# A nanobody against a pentatricopeptide repeat protein

The site posed a problem of mixed chemistry: aromatic and aliphatic side chains lay beside charged ones, on helices and an adjoining loop. A binder had to cover greasy surface while accommodating polar groups. The target was a pentatricopeptide repeat-containing protein from rosids, possibly a single domain of it. All structures were modelled, so every effect on binding described here is a prediction, not a measurement.

Target sequence: MKSGLKVFDEIPKWNVVAWTSLIAGYVNNDCASEAIRVFKDMESLNVEPNEITLVNVHVACARSRDLGTGKLVHSRVHQLGYDPFVSNCNPNLVLATAIFNVYVKCSNLNTARDLFDKMPKRNLVAWN

Starting nanobody: QVQLQESGGGLVQPGGSLRLSCAASGSTSGIYAMGWYRQAPGKQRELVAAIARDGIPFYADSVKGRFTISRDNAKNTVYLQMNSLKPEDTAVYYCTAYDRAARKVYWGQGTQVTVSS

The two are predicted to dock like this:
């Protein structure tokens, strides 16, 4: 027997770091729609996103002005326990800003105003 | 089905170089991304590098600046140029591919890379 190491009986998945890196790469190359598609691939393979994943996907939704996907991903943030607009002791301001920007860029100003009022450690944002 | 065949592994001294190749065959039209994972004895399989069809690459922090991934879409082949090799790079290196249409990840059989004096 000269076969390689048989440590697993199952085929390994690509991990969250790999998927998030592809998503971030597409965001950084102005390919917002493809970043969203890669995120959907990631979830269809049951790889749970992390906060960095969710920041990048929200950036992509804002740039593509995709409110529908933006709302779904915002709901996903809540489902995963990352929602920076509800009570928690260590809110992620980068994620909060990325979510807020979806609603601003998509002209959902009622939601944007509500989120601004709930912004953790409110930063000075040029909002009128 | 997709079959992945690795080549280019071997024994090399610290500081040396190797180039890995992985050719995909079979129903390859749905392949979206290809890459390399490695597994050292007693460790979990870890991502080394990946590259999407449009040429956007990713590297693990431990190999950035030393390894370069590239892709020839016409040949359905991915390459990993490994420079400045260290003993901790010793592992079985597995080619991997993500087929978007099939929603499936494929793996090669692996090729051994050993960095030792």
């Amino acid at each position: 027997m000269k076969s390689g190491l048989k440590v697993f009986d199952e085929i390994p998945k690509w991990n969250v770091v790999a998927w998030t890196s592809l998503i971030a790469g597409y965001v950084n190359n102005d390919c917002a729609s493809e970043a969203i598609r890669v995120f959907k691939d990631m979830e269809s393979l049951n790889v749970e996103p992390n906060e960095i994943t969710l920041v990048n996907v929200h950036v992509a939704c804002a740039r593509s002005r995709d409110l529908g996907t933006g709302k779904l991903v915002h709901s996903r943030v809540h489902q995963l326990g990352y929602d920076p607009f509800v009570s928690n002791c260590n809110p992620n301001l980068v994620l909060a800003t990325a979510i807020f920007n979806v609603y601003v860029k998509c002209s959902n100003l009622n939601t944007a105003r509500d989120l601004f009022d709930k912004m953790p450690k409110r930063n000075l944002v040029a909002w009128n | 089905q997709v079959q992945l065949q690795e080549s280019g592994g071997g024994l090399v001294q610290p500081g040396g170089s190797l180039r890995l190749s992985c050719a995909a065959s079979g129903s390859t039209s749905g392949i979206y991304a290809m890459g390399w994972y490695r597994q050292a004895p007693g460790k979990q399989r870890e991502l080394v590098a990946a590259i999407a069809r449009d040429g956007i690459p990713f590297y693990a922090d431990s190999v950035k600046g030393r390894f370069t991934i590239s892709r020839d879409n016409a040949k359905n082949t991915v390459y990993l140029q490994m420079n400045s090799l260290k003993p901790e790079d010793t592992a079985v290196y597995y080619c991997t591919a993500y087929d978007r249409a099939a929603r499936k990840v494929y793996w090669g059989q692996g090729t051994q890379v050993t960095v030792s004096s």

Numbering is sequential along each chain, not by an antibody scheme. Replaced residues are always the binder's, and the partners they touch are the target's.

## The CDR loops around the target's Trp14 and Tyr26

Round 1 changed isoleucine 56 to phenylalanine and tyrosine 98 to isoleucine. Ile56 had lain against Tyr26 and Asn29, while Tyr98 had touched Trp14, Trp19 and Leu45 and hydrogen-bonded to Asp41. The pair ranked far lower than the start and was dropped. No reliable pose emerged; losing the well-connected tyrosine was a plausible cause, though not isolated.

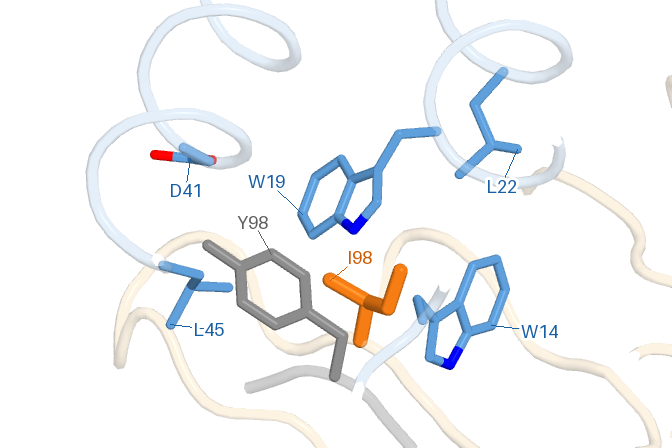
Tyrosine 98 to isoleucine near the target's Trp14, Trp19 and Asp41, with the old side chain gray, the new one orange and target residues blue. Throughout, dashed lines are the polar contacts of just the one model drawn; a bond that most other predictions lack is treated as absent in the text.

Round 2 changed alanine 33, which rested on Trp14, to isoleucine. This was predicted to be helpful and became the best design so far. Ile33 touched the same tryptophan, probably covering its ring more fully, although the binder's Ile56 lost contact with Asn29.

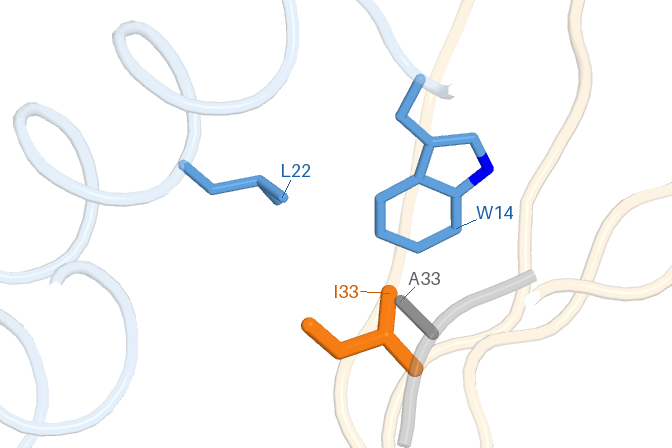
Alanine 33 to isoleucine, with the target's Trp14 and Leu22.

Round 3 combined threonine 96 to isoleucine with arginine 103 to tyrosine. Thr96 had packed against and hydrogen-bonded to Trp14; Arg103 had touched Ser44. The variant was far inferior by the score and was discarded. It had no dependable pose, perhaps because isoleucine lacks threonine's hydroxyl, though either replacement could have been responsible.

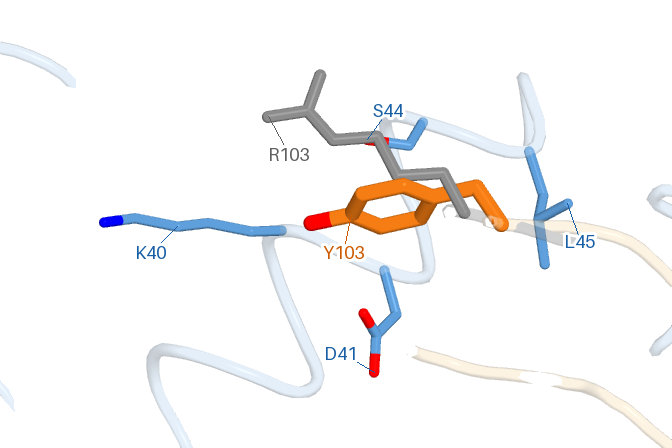
Arginine 103 to tyrosine, with the target's Asp41, Ser44 and Leu45.

## CDR2, CDR1 and the helical face

Round 4 changed aspartate 54, which grazed Tyr26, to tryptophan, and phenylalanine 58, which covered Leu22 and Gly25, to alanine. Predicted binding was worse, so neither stayed. The pose shifted: Trp54 found no steady partner, Ala58 met Gly25 and Tyr26, and the binder's Ile33 and Tyr37 left Trp14. The added bulk or the missing ring may have displaced the binder.

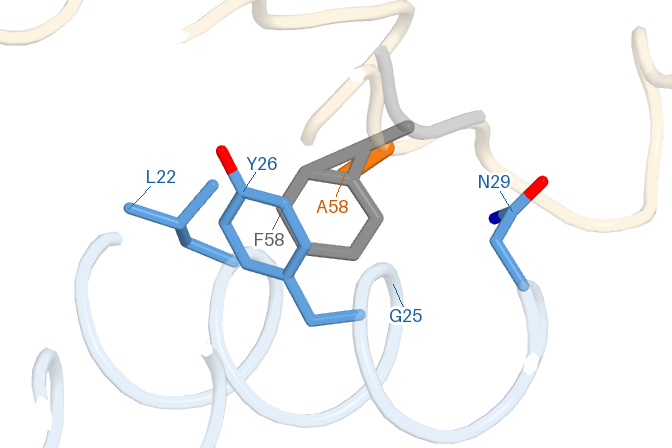
Phenylalanine 58 to alanine near the target's Leu22, Gly25 and Tyr26, with the old binder laid onto the new pose.

Round 5 took phenylalanine 58, still on Leu22 and Gly25, to leucine. It ranked lower and was not kept. Leu58 retained both partners and added Tyr26, while the binder's Tyr32 lost its hydrogen bond to Tyr26. A flat ring may have suited the surface beside glycine better than a branched chain.

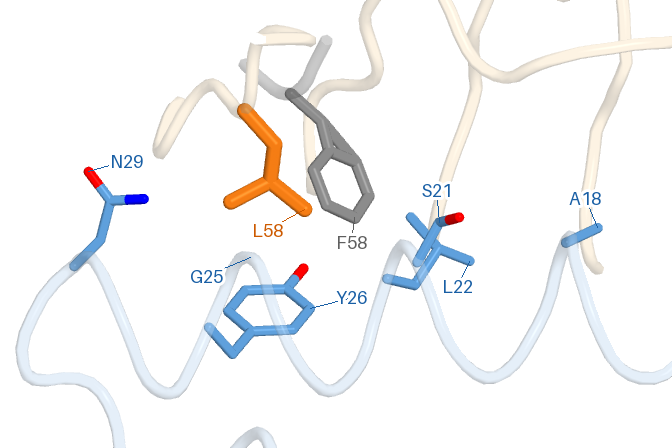
Phenylalanine 58 to leucine, with the target's Leu22, Gly25 and Tyr26.

Round 6 changed tyrosine 32 to phenylalanine and arginine 103 to isoleucine. Tyr32 had hydrogen-bonded to Tyr26 and Glu34, and Arg103 had touched Ser44. Together they were predicted to bind better, and both were carried forward. Phe32 lay against Glu34 without those bonds, and Ile103 reached Leu45 as well as Ser44. Extra nonpolar packing may have helped, but neither replacement was tested alone.

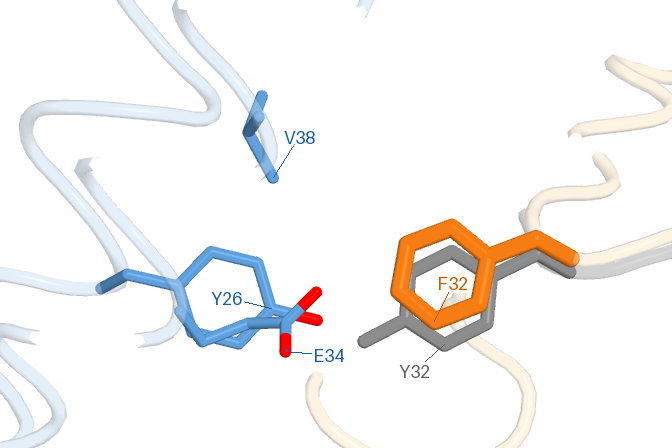
Tyrosine 32 to phenylalanine, with the target's Tyr26, Glu34 and Val38.

Round 7 changed alanine 52 to threonine and phenylalanine 58 to tyrosine. Ala52 had only brushed Tyr26; Phe58 by then touched Leu22, Gly25 and Tyr26. The pair was superior by the score and joined the best design so far. Thr52 packed against Leu22 and Tyr26, hydrogen-bonding to the latter, and Tyr58 lay across Val17, Ala18, Ser21 and Leu22. Nearby, the binder's Phe32 gained Tyr26 and Val38, and its Ile33 gained Trp19. This closer fit apparently outweighed losses elsewhere, including a backbone hydrogen bond to the target's Pro12.

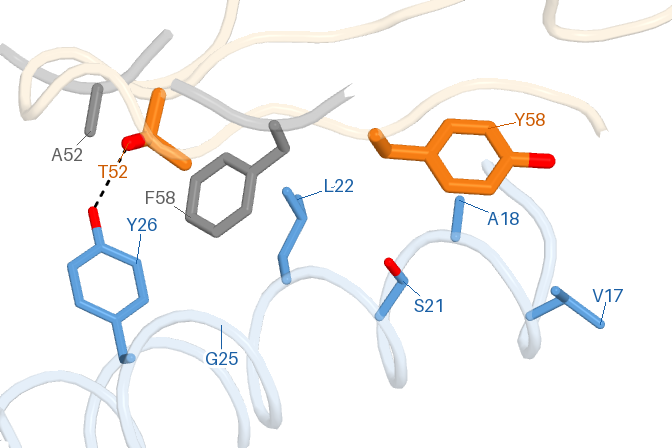
Phenylalanine 58 to tyrosine and alanine 52 to threonine, with the target's Val17, Ala18, Ser21, Leu22 and Tyr26.

## CDR3 near the target's Asp41, and the interface edges

Round 8 changed tyrosine 98 to proline and arginine 100 to tyrosine. Tyr98 had spanned Trp14, Trp19, Asp41 and Leu45; Arg100 had formed salt bridges with Glu34 and Asp41, despite the positive Arg37 nearby. The pair was predicted to be very harmful and was rejected. No credible pose remained, plausibly because the links to both acids were removed and proline constrained the loop.

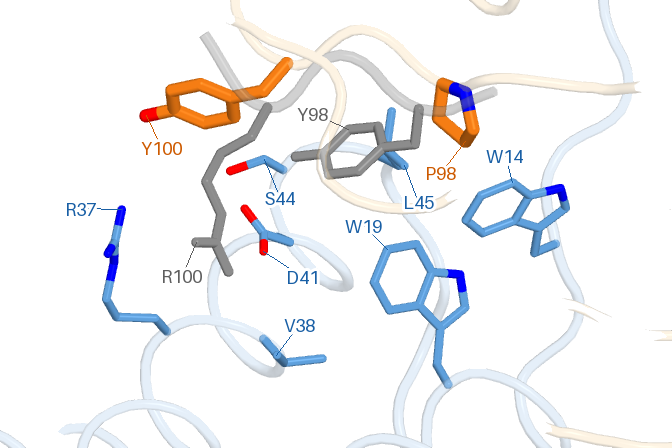
Arginine 100 to tyrosine and tyrosine 98 to proline, laid onto the earlier pose near the target's Trp14, Trp19, Arg37 and Asp41.

Round 9 changed glycine 30, which had no steady partner, to serine, and proline 57, which skimmed Ser21 and Leu22, to threonine. The pair was predicted to be harmless but no gain, and was left out. Ser30 stayed free and Thr57 remained marginal, suggesting that both positions were peripheral.

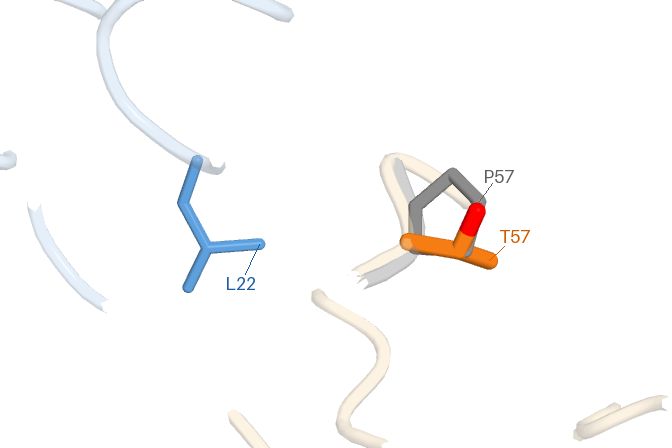
Proline 57 to threonine, with the target's Leu22.

Round 10 changed tyrosine 98 to phenylalanine, removing the hydroxyl from a residue that bonded to Asp41 and packed among Trp14, Trp19 and Leu45. It was predicted to bind far worse and was dropped. The binder adopted a different pose, with Phe98 on Ser21, Leu22 and Gly25. Since only the hydroxyl differed, its bond to Asp41 probably helped fix the binder's orientation.

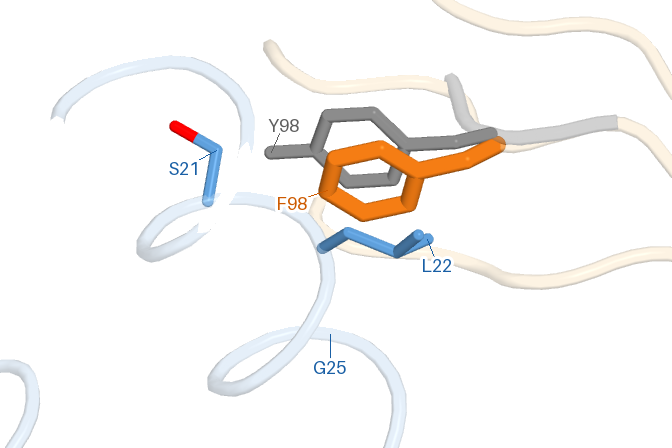
Tyrosine 98 to phenylalanine near the target's Ser21, Leu22 and Gly25, with the old binder laid onto the new pose.

## The patch at the target's Leu22 and its neighbours

Round 11 changed tyrosine 58, spread from Val17 to Leu22, to valine, and alanine 97, which barely met Trp14, to arginine. The variant ranked lower and was set aside. Val58 kept only Ser21 and Leu22, Arg97 remained marginal, and the binder's Thr52 lost Leu22. Valine was probably too short to cover the patch.

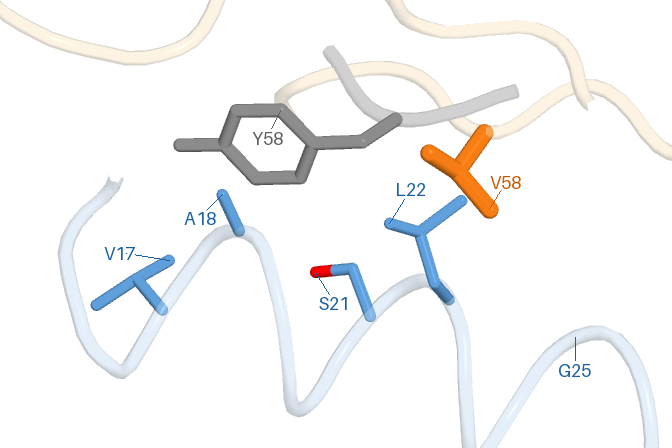
Tyrosine 58 to valine, with the target's Val17, Ala18, Ser21 and Leu22.

Round 12 changed phenylalanine 32, on Tyr26 and Val38, to tyrosine, and threonine 96, hydrogen-bonded to Trp14, to methionine. The result was far inferior by the score and was not adopted. Tyr32 regained its bonds to Tyr26 and Glu34, but Met96 had no steady contact and the binder's Tyr98 lost Trp14. Because earlier designs had accommodated Tyr32, methionine was the likelier cause.

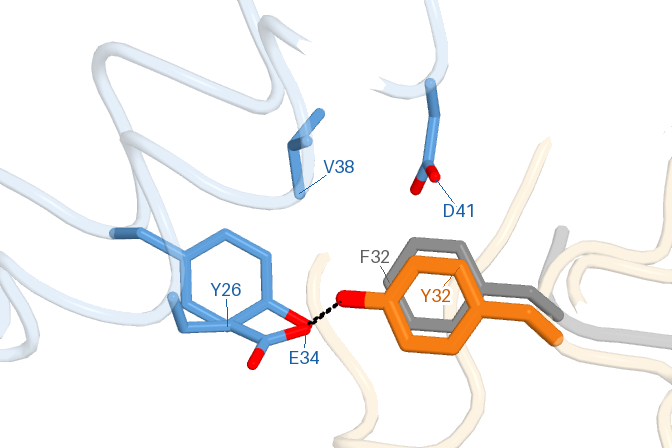
Phenylalanine 32 to tyrosine, with the target's Tyr26, Glu34 and Val38.

Round 13 changed tyrosine 58 to proline and tyrosine 98 to arginine. The former had covered the Leu22 patch; the latter had linked Trp14, Trp19 and Leu45 with Asp41. The pair ranked far lower and was discarded. The pose was uncertain: arginine could in principle pair with Asp41, but this apparently did not offset losing both rings.

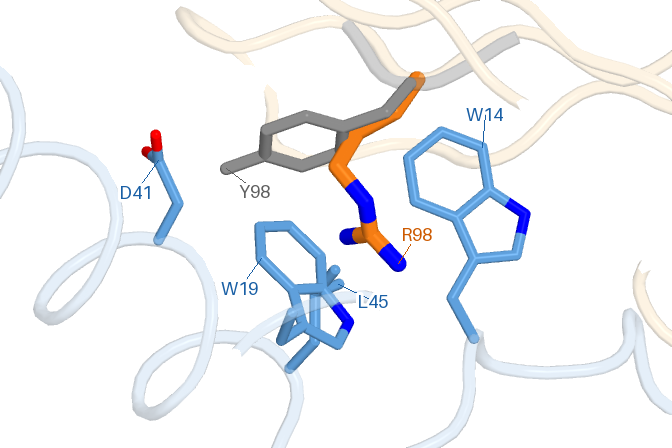
Tyrosine 98 to arginine, laid onto the earlier pose near the target's Trp14, Trp19, Asp41 and Leu45.

Round 14 changed isoleucine 33, against Trp14 and Trp19, to proline, and threonine 52, against Leu22 and bonded to Tyr26, to alanine. Predicted binding was far worse, and neither stayed. No trustworthy pose formed. Ala52 had been tolerated earlier, so proline may have added to the loss by distorting the backbone.

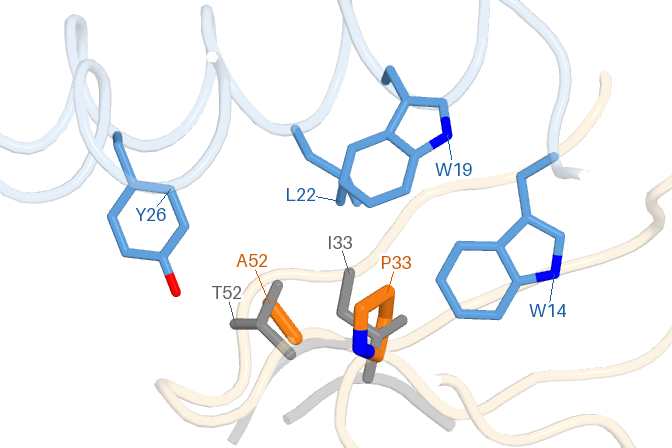
Isoleucine 33 to proline and threonine 52 to alanine, laid onto the earlier pose near the target's Trp14, Trp19, Leu22 and Tyr26.

Round 15 changed tyrosine 58, on the Leu22 patch, to aspartate, and arginine 100, paired with Glu34 and Asp41, to aspartate. This was predicted to be very harmful and was rejected. No pose was convincing, probably because one new carboxylate would face mostly nonpolar surface and the other would face acids.

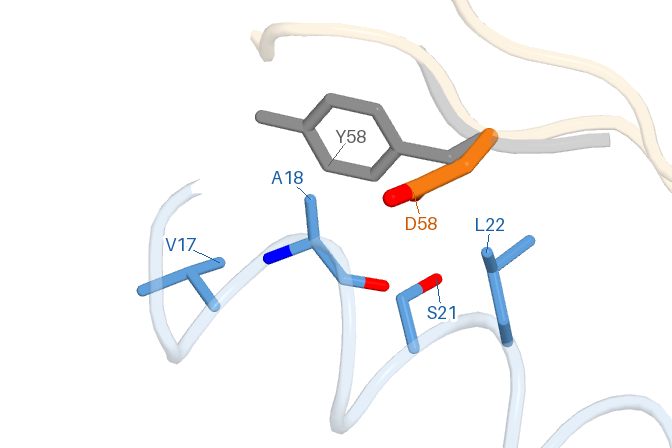
Tyrosine 58 to aspartate, laid onto the earlier pose near the target's Val17, Ala18, Ser21 and Leu22.

Round 16 changed only proline 57, at the fringe of Ser21 and Leu22, to threonine. It ranked about level with the best design so far and was not retained. Thr57 made the same glancing contacts, again suggesting a peripheral position.

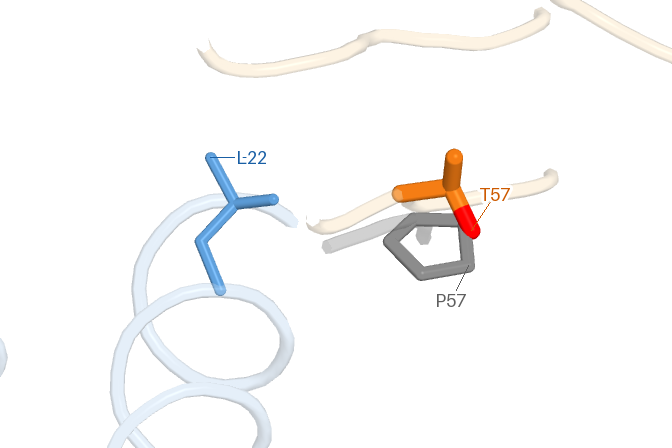
Proline 57 to threonine beside the target's Leu22.

Round 17 changed threonine 52 to leucine and tyrosine 58 to leucine. Thr52 had touched Leu22 and bonded to Tyr26; Tyr58 had covered Val17, Ala18, Ser21 and Leu22. The variant ranked far lower and was dropped. Leu52 touched only Tyr26, without the hydrogen bond, and Leu58 lay on Leu22 and Gly25. Nonpolar bulk apparently could not replace the earlier shape and polar fit.

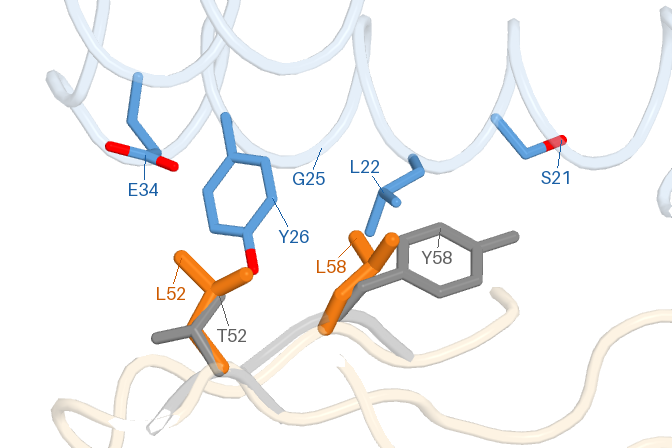
Tyrosine 58 to leucine and threonine 52 to leucine near the target's Ser21, Leu22, Gly25 and Tyr26, with the old binder laid onto the new pose.

## The whole interface

The best design overall came from round 7 and carried Phe32, Ile33, Thr52, Tyr58 and Ile103. It ranked far higher than the start, with a confidently predicted interface.

Final nanobody: QVQLQESGGGLVQPGGSLRLSCAASGSTSGIFIMGWYRQAPGKQRELVAAITRDGIPYYADSVKGRFTISRDNAKNTVYLQMNSLKPEDTAVYYCTAYDRAAIKVYWGQGTQVTVSS

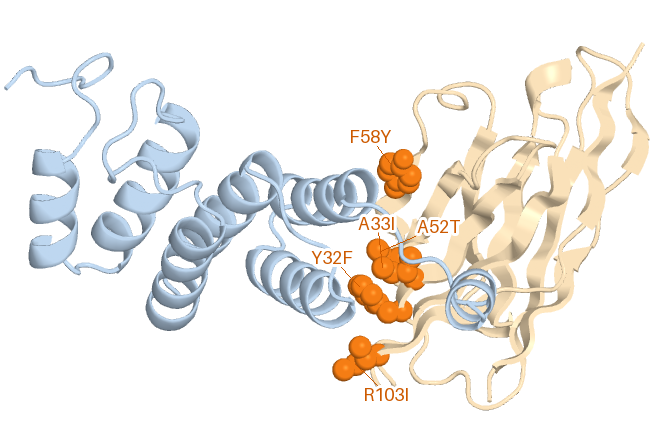
The final complex, with the target pale blue, the binder pale orange and side chains differing from the start as orange spheres.

The predictions favored surrounding the target's Trp14 with the binder's Ile33, Thr96 and Tyr98, supported by framework Tyr37 and Leu47. Position 98 had the clearest requirement: a ring bearing a hydroxyl for the target's Asp41. Evidence for a small hydrogen-bonding residue at 96 and a positive one at 100, facing the target's Glu34 and Asp41, came from paired replacements and was less certain.

Around the target's Leu22 and Tyr26, the predictions favored an aromatic residue at binder position 58, with Tyr58 and Thr52 the best pairing tried. Nonpolar Phe32 and Ile103 were favored together, while positions 30 and 57 tolerated the changes tried. The predictions argued against removing Tyr98's hydroxyl or the ring at 58, and against combinations placing proline at 33, 58 or 98, or aspartate at 58 and 100.